The binder covers a surface of the S-adenosylmethionine decarboxylase proenzyme from Candidatus Firestonebacteria where a strand lies beside a helix. This surface offers backbone groups for hydrogen bonding and a mix of hydrophobic and charged side chains. The binder is a nanobody of 125 residues. All structures and effects on binding described here are a prediction model's estimates, not measurements.

Target sequence: MKTIAWHISSKLHKCDPNKLNDFCFIQGVCLESVRVARFNLVNSAAYHHRLPNGKHQGISAVFIIEESHIAIYTYPEYGFAMLDILTCGSEEAAHKCHDFIVKQLKPGSIEKDNGEISGDFIPLKGWKSC

Starting binder sequence: QVQLVESGGGSVQAGGSLRLSCAASGRIGSLLLMAWFRQAPGKERENVAVISTIFGSTYYAESVKGRFTISRDNAKNTVYLQMNSLKPEDTAVYYCAASRIYDDLKLSESQVNYWGQGTQVTVSS

Predicted starting complex, target first:
């Protein structure tokens, strides 16, 4: 039995819709969480969605870090955000990253799920175990 | 997964003070609320105080406001209940509790995921 990754998935309710729709704030909070958790950023992408009437509403952002990712999806119209963190490293670091972002968004309620990706992982012929 | 161990209970005269401790171990990163409940003889177990692990915000039952203080030491993974100006009606078994659910410091008994074994507090008149 080998654990190869830790996963935290959170649903954040009753957030401030103005913060959830603030493109610079959301990116800044996620980038700072990488520093707080001592992860190393590899690449990222972010998009401020548009309604049919042209107004910006909702943000999708993904941050690729060494052996992991951070993803956030905001729904300002519901005061709601989804936060997803996967790491092949430390479970503790994943919680630090998660809790930092949550502290900045100040949700009124949180549904936090976490798990591990575990199994009898045996490297295929010609491949090495990490 | 999570184990909670209380200490610091005992007997004290009315007007005195006690400090309860609850040491948490295991997969504690999933915990969002920690709390103290109490159960007096012949009564239902009731929430006394709650603390958020992320925000540090607190809630107190009306019967203990101004007398009890809940606090947390993240480095030791320990939650405390400082009980001052104790009254005979504070006599109860005090339980440490933890939950993976956060809803604005509301914590019912049914939402508790982990319980300690309890520690007796006795306040004599």
């Amino acid at each position: 039995m080998k654990t190869i990754a830790w996963h935290i998935s959170s649903k954040l309710h009753k957030c401030d819709p103005n913060k959830l729709n603030d493109f610079c704030f959301i990116q800044g909070v996620c980038l700072e969480s990488v520093r707080v958790a001592r992860f190393n950023l590899v690449n990222s992408a972010a998009y401020h969605h548009r309604l049919p009437n042209g107004k910006h509403q909702g943000i999708s952002a993904v941050f690729i870090i060494e052996e992991s990712h951070i993803a956030i999806y905001t729904y300002p119209e519901y005061g709601f955000a989804m936060l997803d963190i996967l790491t092949c490293g430390s479970e503790e670091a994943a919680h630090k990253c998660h809790d930092f972002i949550v502290k900045q968004l100040k949700p009124g309620s949180i549904e936090k799920d976490n798990g591990e990706i575990s199994g009898d992982f045996i490297p295929l012929k010609g491949w090495k175990s990490c | 997964q999570v184990q909670l161990v209380e200490s610091g209970g005992g007997s004290v005269q009315a007007g005195g003070s006690l400090r309860l401790s609850c040491a948490a171990s295991g997969r504690i990163g999933s915990l969002l609320l920690m709390a103290w409940f109490r159960q007096a003889p012949g009564k239902e177990r009731e929430n006394v105080a709650v603390i958020s692990t992320i925000f540090g915000s607190t809630y107190y039952a009306e019967s203990v406001k101004g007398r009890f203080t809940i606090s947390r030491d993240n480095a030791k993974n320990t939650v405390y209940l400082q009980m001052n100006s104790l009254k005979p009606e504070d006599t109860a078994v005090y339980y440490c509790a933890a939950s993976r659910i956060y809803d604005d410091l509301k914590l019912s008994e049914s939402q508790v995921n982990y319980w300690g074994q309890g520690t007796q507090v006795t306040v004599s008149s």

Numbering is sequential along each chain and follows no antibody scheme. Target residues are labelled as such, and all others belong to the binder.

In CDR1 of the starting design, Arg27 forms a salt bridge with target Glu91, the Gly29 backbone hydrogen-bonds to target His95 and Lys112, and Leu32 rests against target Ile110 and Lys112. In CDR2, Ile54 and Phe55 cover the helix around target Val102 and Lys103. In CDR3, Tyr102 and Asp104 pair with the backbone of target Ile110 and Gly108, respectively, and Asp103 forms a salt bridge with target Lys14. Each variant is made from, and compared with, the best design so far, called the parent.

The Gln111Ala variant is predicted to perform like the parent. Neither side chain at this CDR3 position keeps a contact with the target, which probably explains the indifference. The edit is not kept.

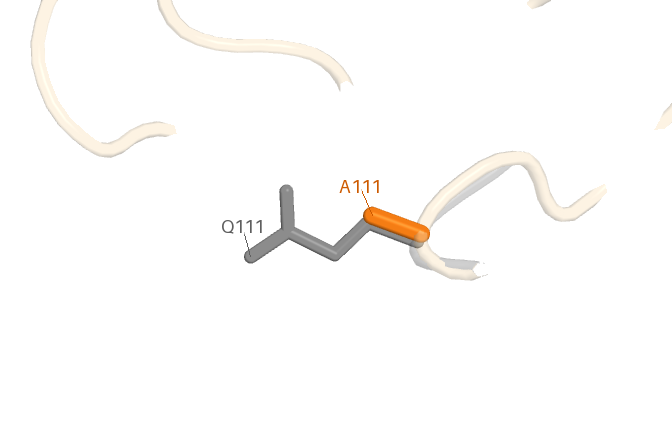
Gln111Ala, with no target residue near enough to draw; close-ups show the old side chain in gray, the new one in orange and target residues in blue. In every panel, a dashed line is a polar contact in that particular model; the description keeps to bonds found in a majority of the models.

With Arg27Gly + Tyr102Arg, the binder is expected to hold the target far less firmly. The edits remove the arginine that pairs with target Glu91 and the ring that lies along target Gly108, Ser109 and Ile110. The variant cannot be placed reliably on the target, so its new contacts are unknown, and the loss cannot be assigned to either edit alone. Both are dropped.

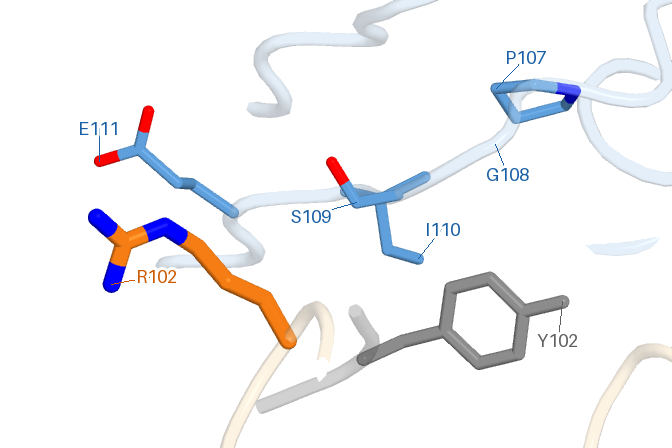
Tyr102Arg beside target residues Pro107 through Glu111.

The Ser30Gly variant's affinity is estimated to be close to the parent's. Ser30 in CDR1 only grazes target His95, Lys112 and Asn114, and glycine still grazes the histidine and asparagine. The serine side chain seems to add little in this parent, which stays unchanged.

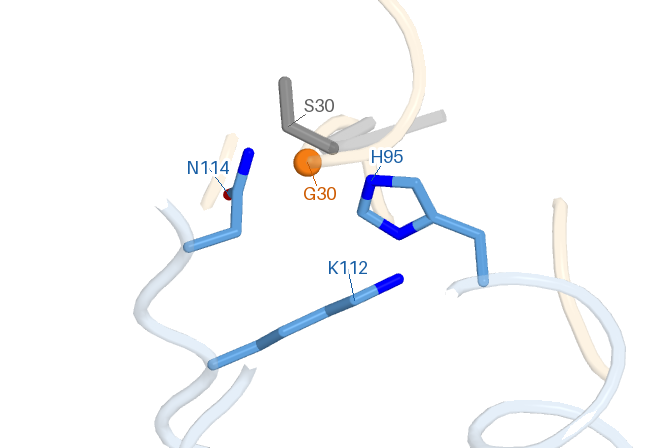
Ser30Gly with target His95, Lys112 and Asn114.

For predicted binding, Leu32Val + Arg100His is beneficial. The smaller Val32 stays against target Lys112 and gives up target Ile110. Where Arg100 in CDR3 only brushes target Lys112, His100 lies against it, pairs with its backbone and hydrogen-bonds to target Asn114. Ser30 now also rests on that asparagine and bonds to it through its backbone. Elsewhere, Tyr102 gains a backbone hydrogen bond to target Ser109, while Phe55 loses contact with target Ile110. More compact side chains may let both loops settle onto the strand, although this variant alone cannot separate the two edits. It becomes the parent.

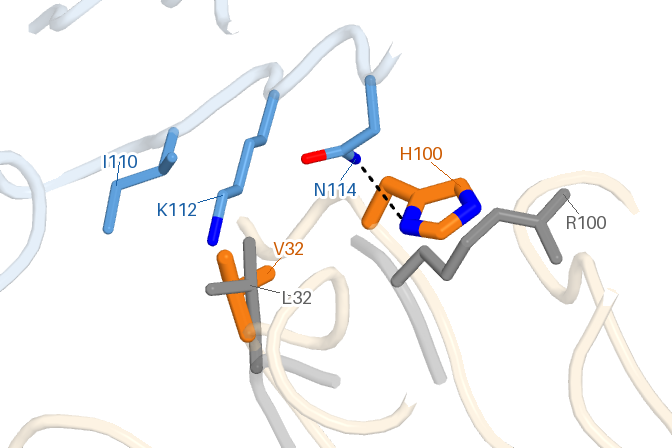
Leu32Val + Arg100His with target Ile110, Lys112 and Asn114.

The Tyr102Glu variant is predicted to underperform the parent by a wide margin. Glutamate keeps the backbone hydrogen bonds to target Ser109 and Ile110 but loses the ring's packing against target Gly108 and Ile110. The bond from Ser30 to target Asn114 and a salt bridge from Asp104 to target Lys14 also disappear. A carboxylate, which prefers water, is probably a poor substitute for a broad aromatic face here. Tyr102 stays.

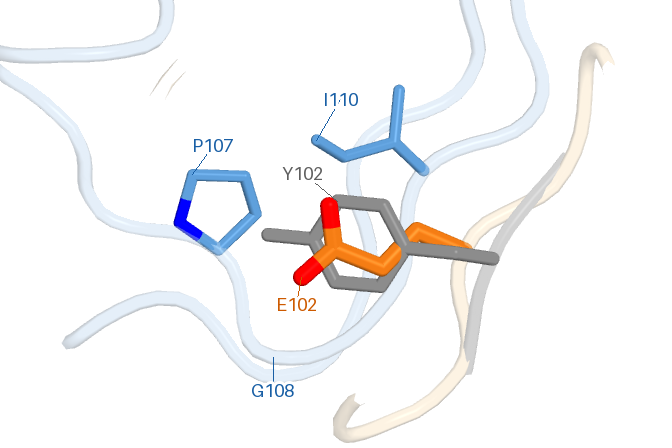
Tyr102Glu with target Pro107, Gly108 and Ile110.

With Ile101Arg, the binder is modelled as holding the target more firmly. Ile101 makes only a glancing contact with target Ile110, whereas arginine lies along target Glu111 and forms a salt bridge with it. The gain plausibly comes from giving a little-used CDR3 position the length and charge to reach an acidic group. The edit is carried forward.

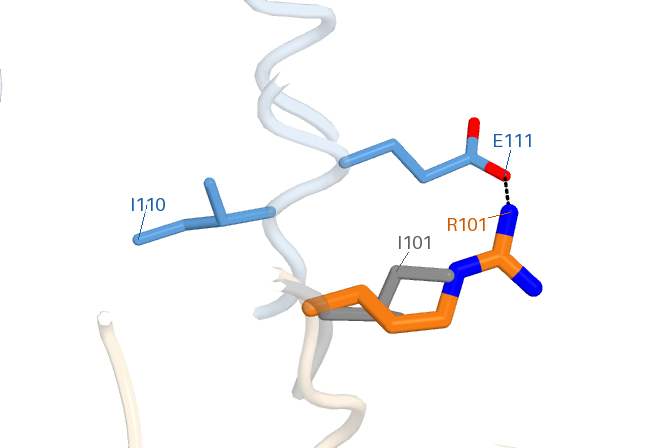
Ile101Arg with target Ile110 and Glu111.

On this new parent, the Tyr102Glu variant's affinity is estimated to be far lower. The backbone bonds at position 102 again survive while packing against target Ile110 is lost. Ser30 also loses its hold on target Asn114, and Asp103 comes off target Ser109, suggesting that the ring helps seat other residues. The edit is discarded.

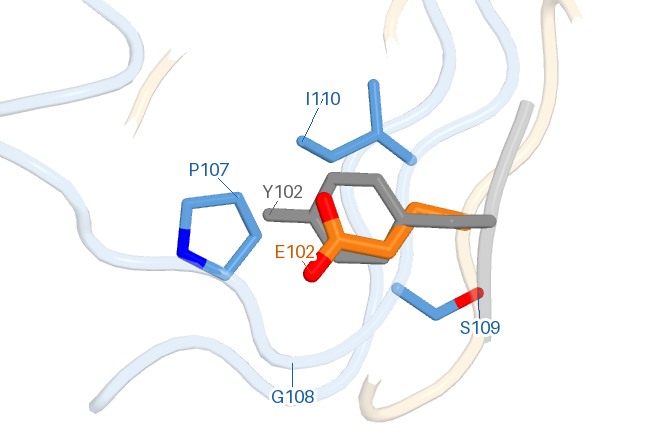
Tyr102Glu with target Pro107, Gly108, Ser109 and Ile110.

For computed binding, Val32Ile is detrimental. Isoleucine touches target Ile110 in place of target Lys112, Ser30 loses its hydrogen bond to target Asn114, and Asp103 no longer rests on target Ser109. One extra carbon may be enough to shift CDR1. The parent keeps valine.

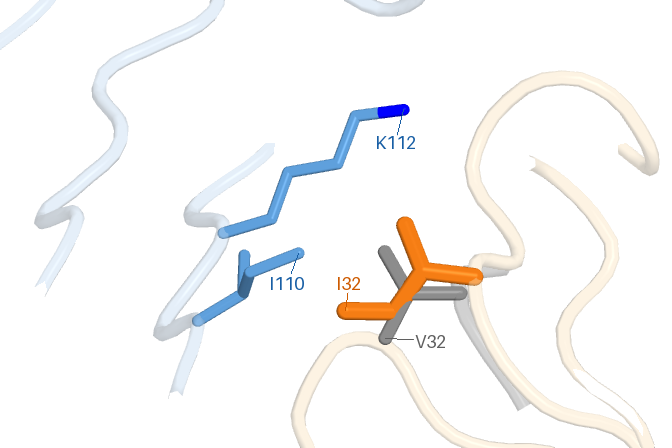
Val32Ile with target Ile110 and Lys112.

The Phe55Gln variant is expected to perform about as well as the parent. The phenyl ring sits against target Val102, Lys103 and Lys106, which glutamine only skims. Meanwhile Val32 gains contact with target Ile110, and target Ser109 trades its hydrogen bond with Tyr102 for one with Asp103. These shifts may compensate, or the ring may contribute less than its contacts suggest. Phe55 is retained.

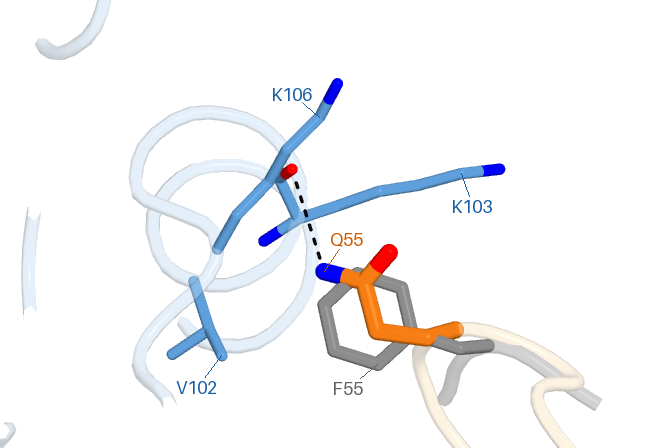
Phe55Gln with target Val102, Lys103 and Lys106.

With Gly56Asp, the binder is predicted to grip the target more firmly. Neither residue at this CDR2 position has a lasting target contact. The only gain is renewed packing of His100 against target Lys112, so the contacts do not clearly explain the result. Aspartate might restrict the loop's flexibility or attract the target's lysines from a distance. This variant becomes the parent.

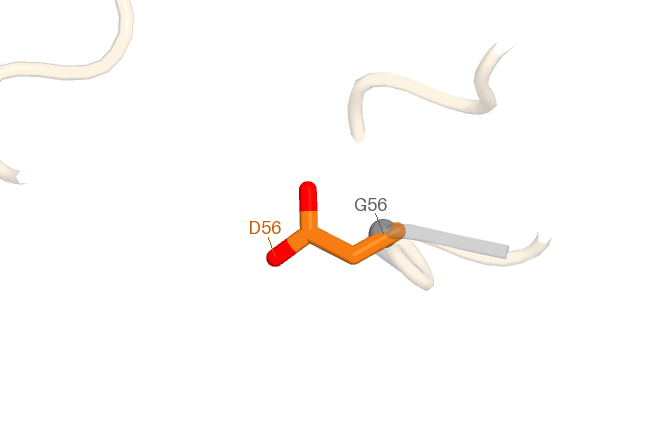
Gly56Asp, with no target residue near enough to draw.

With Asp56 in place, the Tyr102Glu variant's estimated affinity is far below the parent's. Glutamate once more keeps the backbone bonds without covering target Ile110. Ser30 and His100 both lose their hydrogen bonds to target Asn114, and His100 stops packing against target Lys112. The improved parent appears to depend on the ring as its predecessors do, and tyrosine stays.

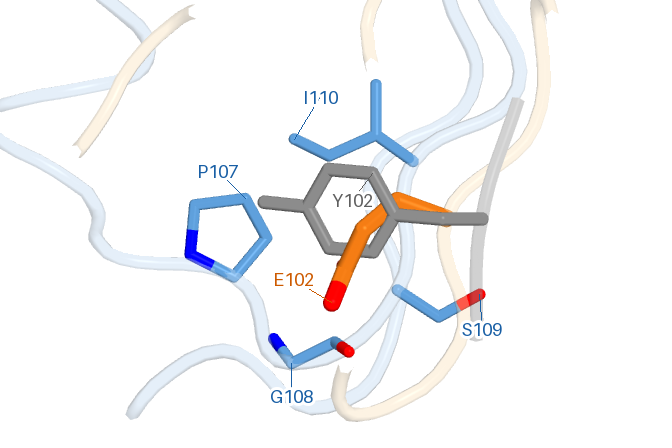
Tyr102Glu beside target Pro107, Gly108 and Ile110.

Val32Ile is detrimental to predicted binding in this parent too. The side chain again moves its contact from target Lys112 to target Ile110, and Ser30 again loses its bond to target Asn114. The repetition supports the idea that extra bulk here disturbs CDR1. The edit is not kept.

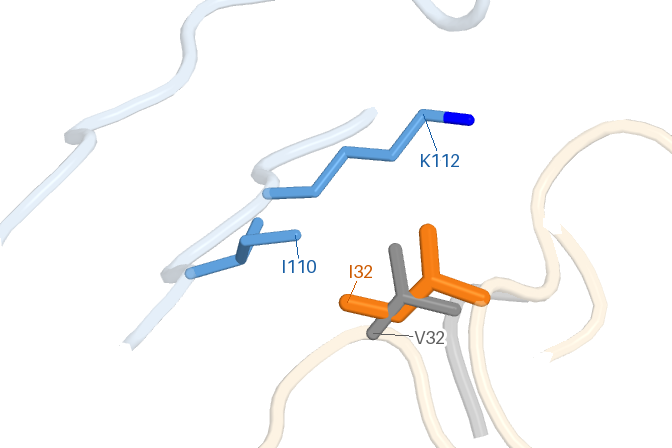
Val32Ile beside target Ile110 and Lys112.

The Asp104Asn variant is computed to underperform the parent. Asparagine preserves the backbone pairing with target Gly108 but loses both the salt bridge and the packing with target Lys14. Because the two side chains are nearly the same shape, the negative charge is probably what matters. Asp104 remains.

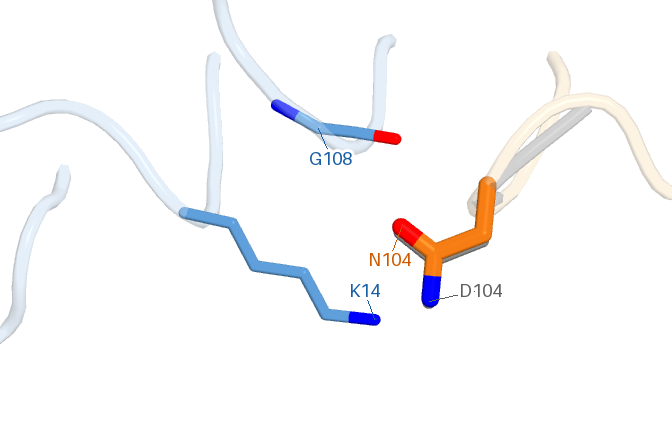
Asp104Asn with target Lys14 and Gly108.

With Thr53Arg, the binder is expected to hold the target less firmly. Thr53 in CDR2 makes no stable contact, while arginine forms a salt bridge with target Asp99 but also brings its positive charge near target Lys112. Repulsion, or the cost of fitting a long side chain, may outweigh the new ion pair. The edit is dropped.

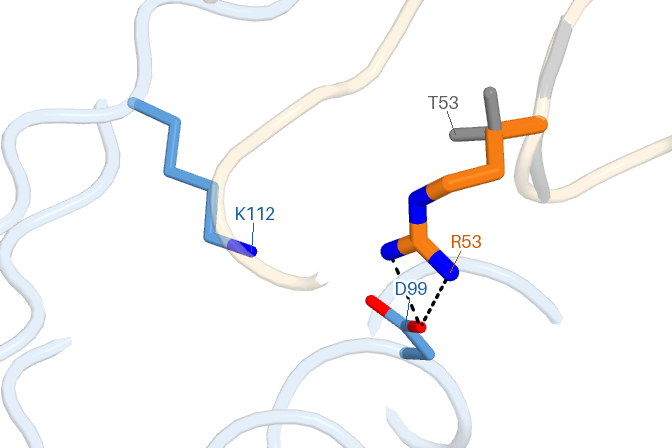
Thr53Arg with target Asp99 and Lys112.

The Val32Ile + Tyr102Glu variant's affinity is estimated to be far lower than the parent's. Ile32 now touches both target Ile110 and Lys112, but Glu102 retains only its backbone bonds. The hydrogen bonds from Ser30 and His100 to target Asn114 are lost, as is the packing of His100 against target Lys112. Each edit is unfavorable alone, and reaching target Ile110 from CDR1 apparently cannot replace the tyrosine ring. Neither is kept.

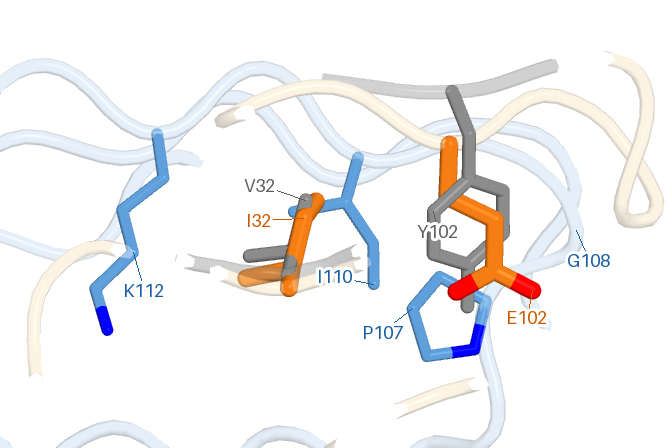
Val32Ile + Tyr102Glu with target Pro107, Gly108, Ile110 and Lys112.

For modelled binding, Ile54His is strongly detrimental. Ile54 nestles against target Asp99, Val102 and Lys103 on the helix. Histidine still touches the first two and adds a hydrogen bond to the aspartate, but loses the lysine. Phe55 comes off target Val102, His100 loses its packing against target Lys112, and contacts around target Ser109 and Ile110 rearrange, with some gains. A branched hydrophobic side chain seems to fit this patch much better than a polar ring. Ile54 stays.

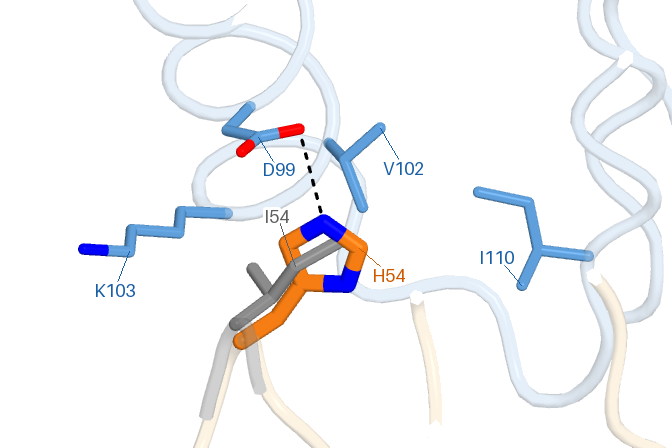
Ile54His with target Asp99, Val102, Lys103 and Ile110.

The Asp103Ala variant is predicted to fall far short of the parent. Asp103 forms a salt bridge with target Lys14 and rests on target Ser109, whereas with alanine no reliable binding geometry emerges. The acidic side chain probably helps anchor CDR3, though the effects of charge and size cannot be separated here. The edit is discarded.

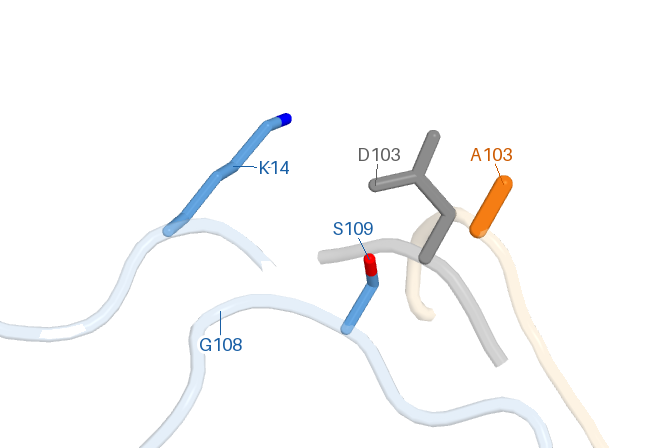
Asp103Ala with target Lys14, Gly108 and Ser109.

With His100Arg, a return to the starting residue, the binder is predicted to hold the target less firmly. Arginine keeps the backbone pairing with target Lys112 but loses the packing against it and the hydrogen bond to target Asn114. Ser30 also loses its contacts with that asparagine. Since Val32 is unchanged, this variant shows that histidine contributes in its own right, probably by organizing the contacts around target Asn114. His100 is retained.

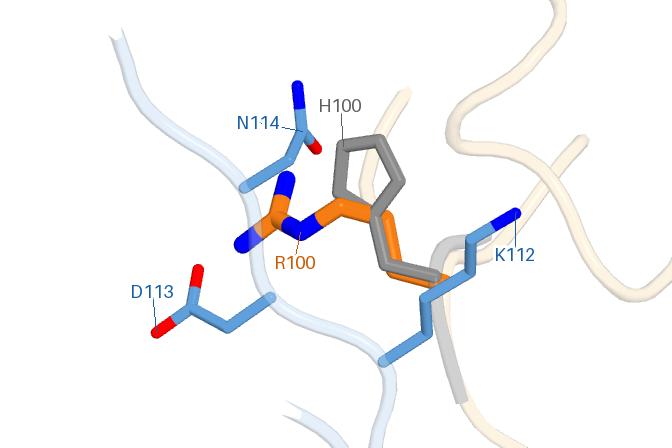
His100Arg with target Lys112, Asp113 and Asn114.

The best design overall carries Leu32Val + Gly56Asp + Arg100His + Ile101Arg. It is predicted to bind far better than the starting design, with moderate confidence in its modelled interface.

Final binder sequence: QVQLVESGGGSVQAGGSLRLSCAASGRIGSLVLMAWFRQAPGKERENVAVISTIFDSTYYAESVKGRFTISRDNAKNTVYLQMNSLKPEDTAVYYCAASHRYDDLKLSESQVNYWGQGTQVTVSS

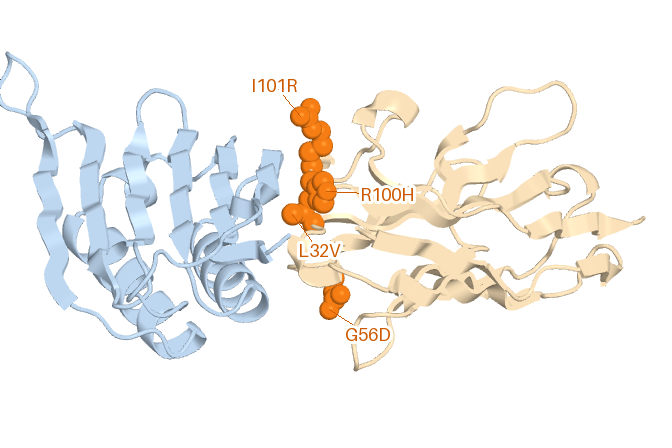
The whole final complex, with the target in pale blue, the binder in pale orange and the side chains that differ from the start as orange spheres.

The predictions favor a binder whose CDR3 pairs with the target's strand backbone and supports that pairing with suitable side chains. These are a compact, hydrogen-bonding histidine at position 100 for target Lys112 and Asn114, a tyrosine ring at 102 over target Ile110, and aspartates at 103 and 104 for target Lys14. Arginine is favored at 101, although its salt bridge with target Glu111 is not among the final design's steady contacts. In CDR1, valine is preferred to isoleucine at 32, beside the backbone hydrogen bonds of Gly29 and Ser30. Arg27 pairs with target Glu91 but is never edited alone. In CDR2, hydrophobic isoleucine suits position 54, position 55 tolerates glutamine, and aspartate at 56 helps for reasons the contacts leave open.

The predictions disfavor replacing the ring at 102 with a charged side chain, removing either acid facing target Lys14, enlarging Val32, putting a polar ring at 54, and placing arginine at 53 near target Lys112. On this surface, a new hydrogen bond or salt bridge may not repay lost packing or a nearby like charge.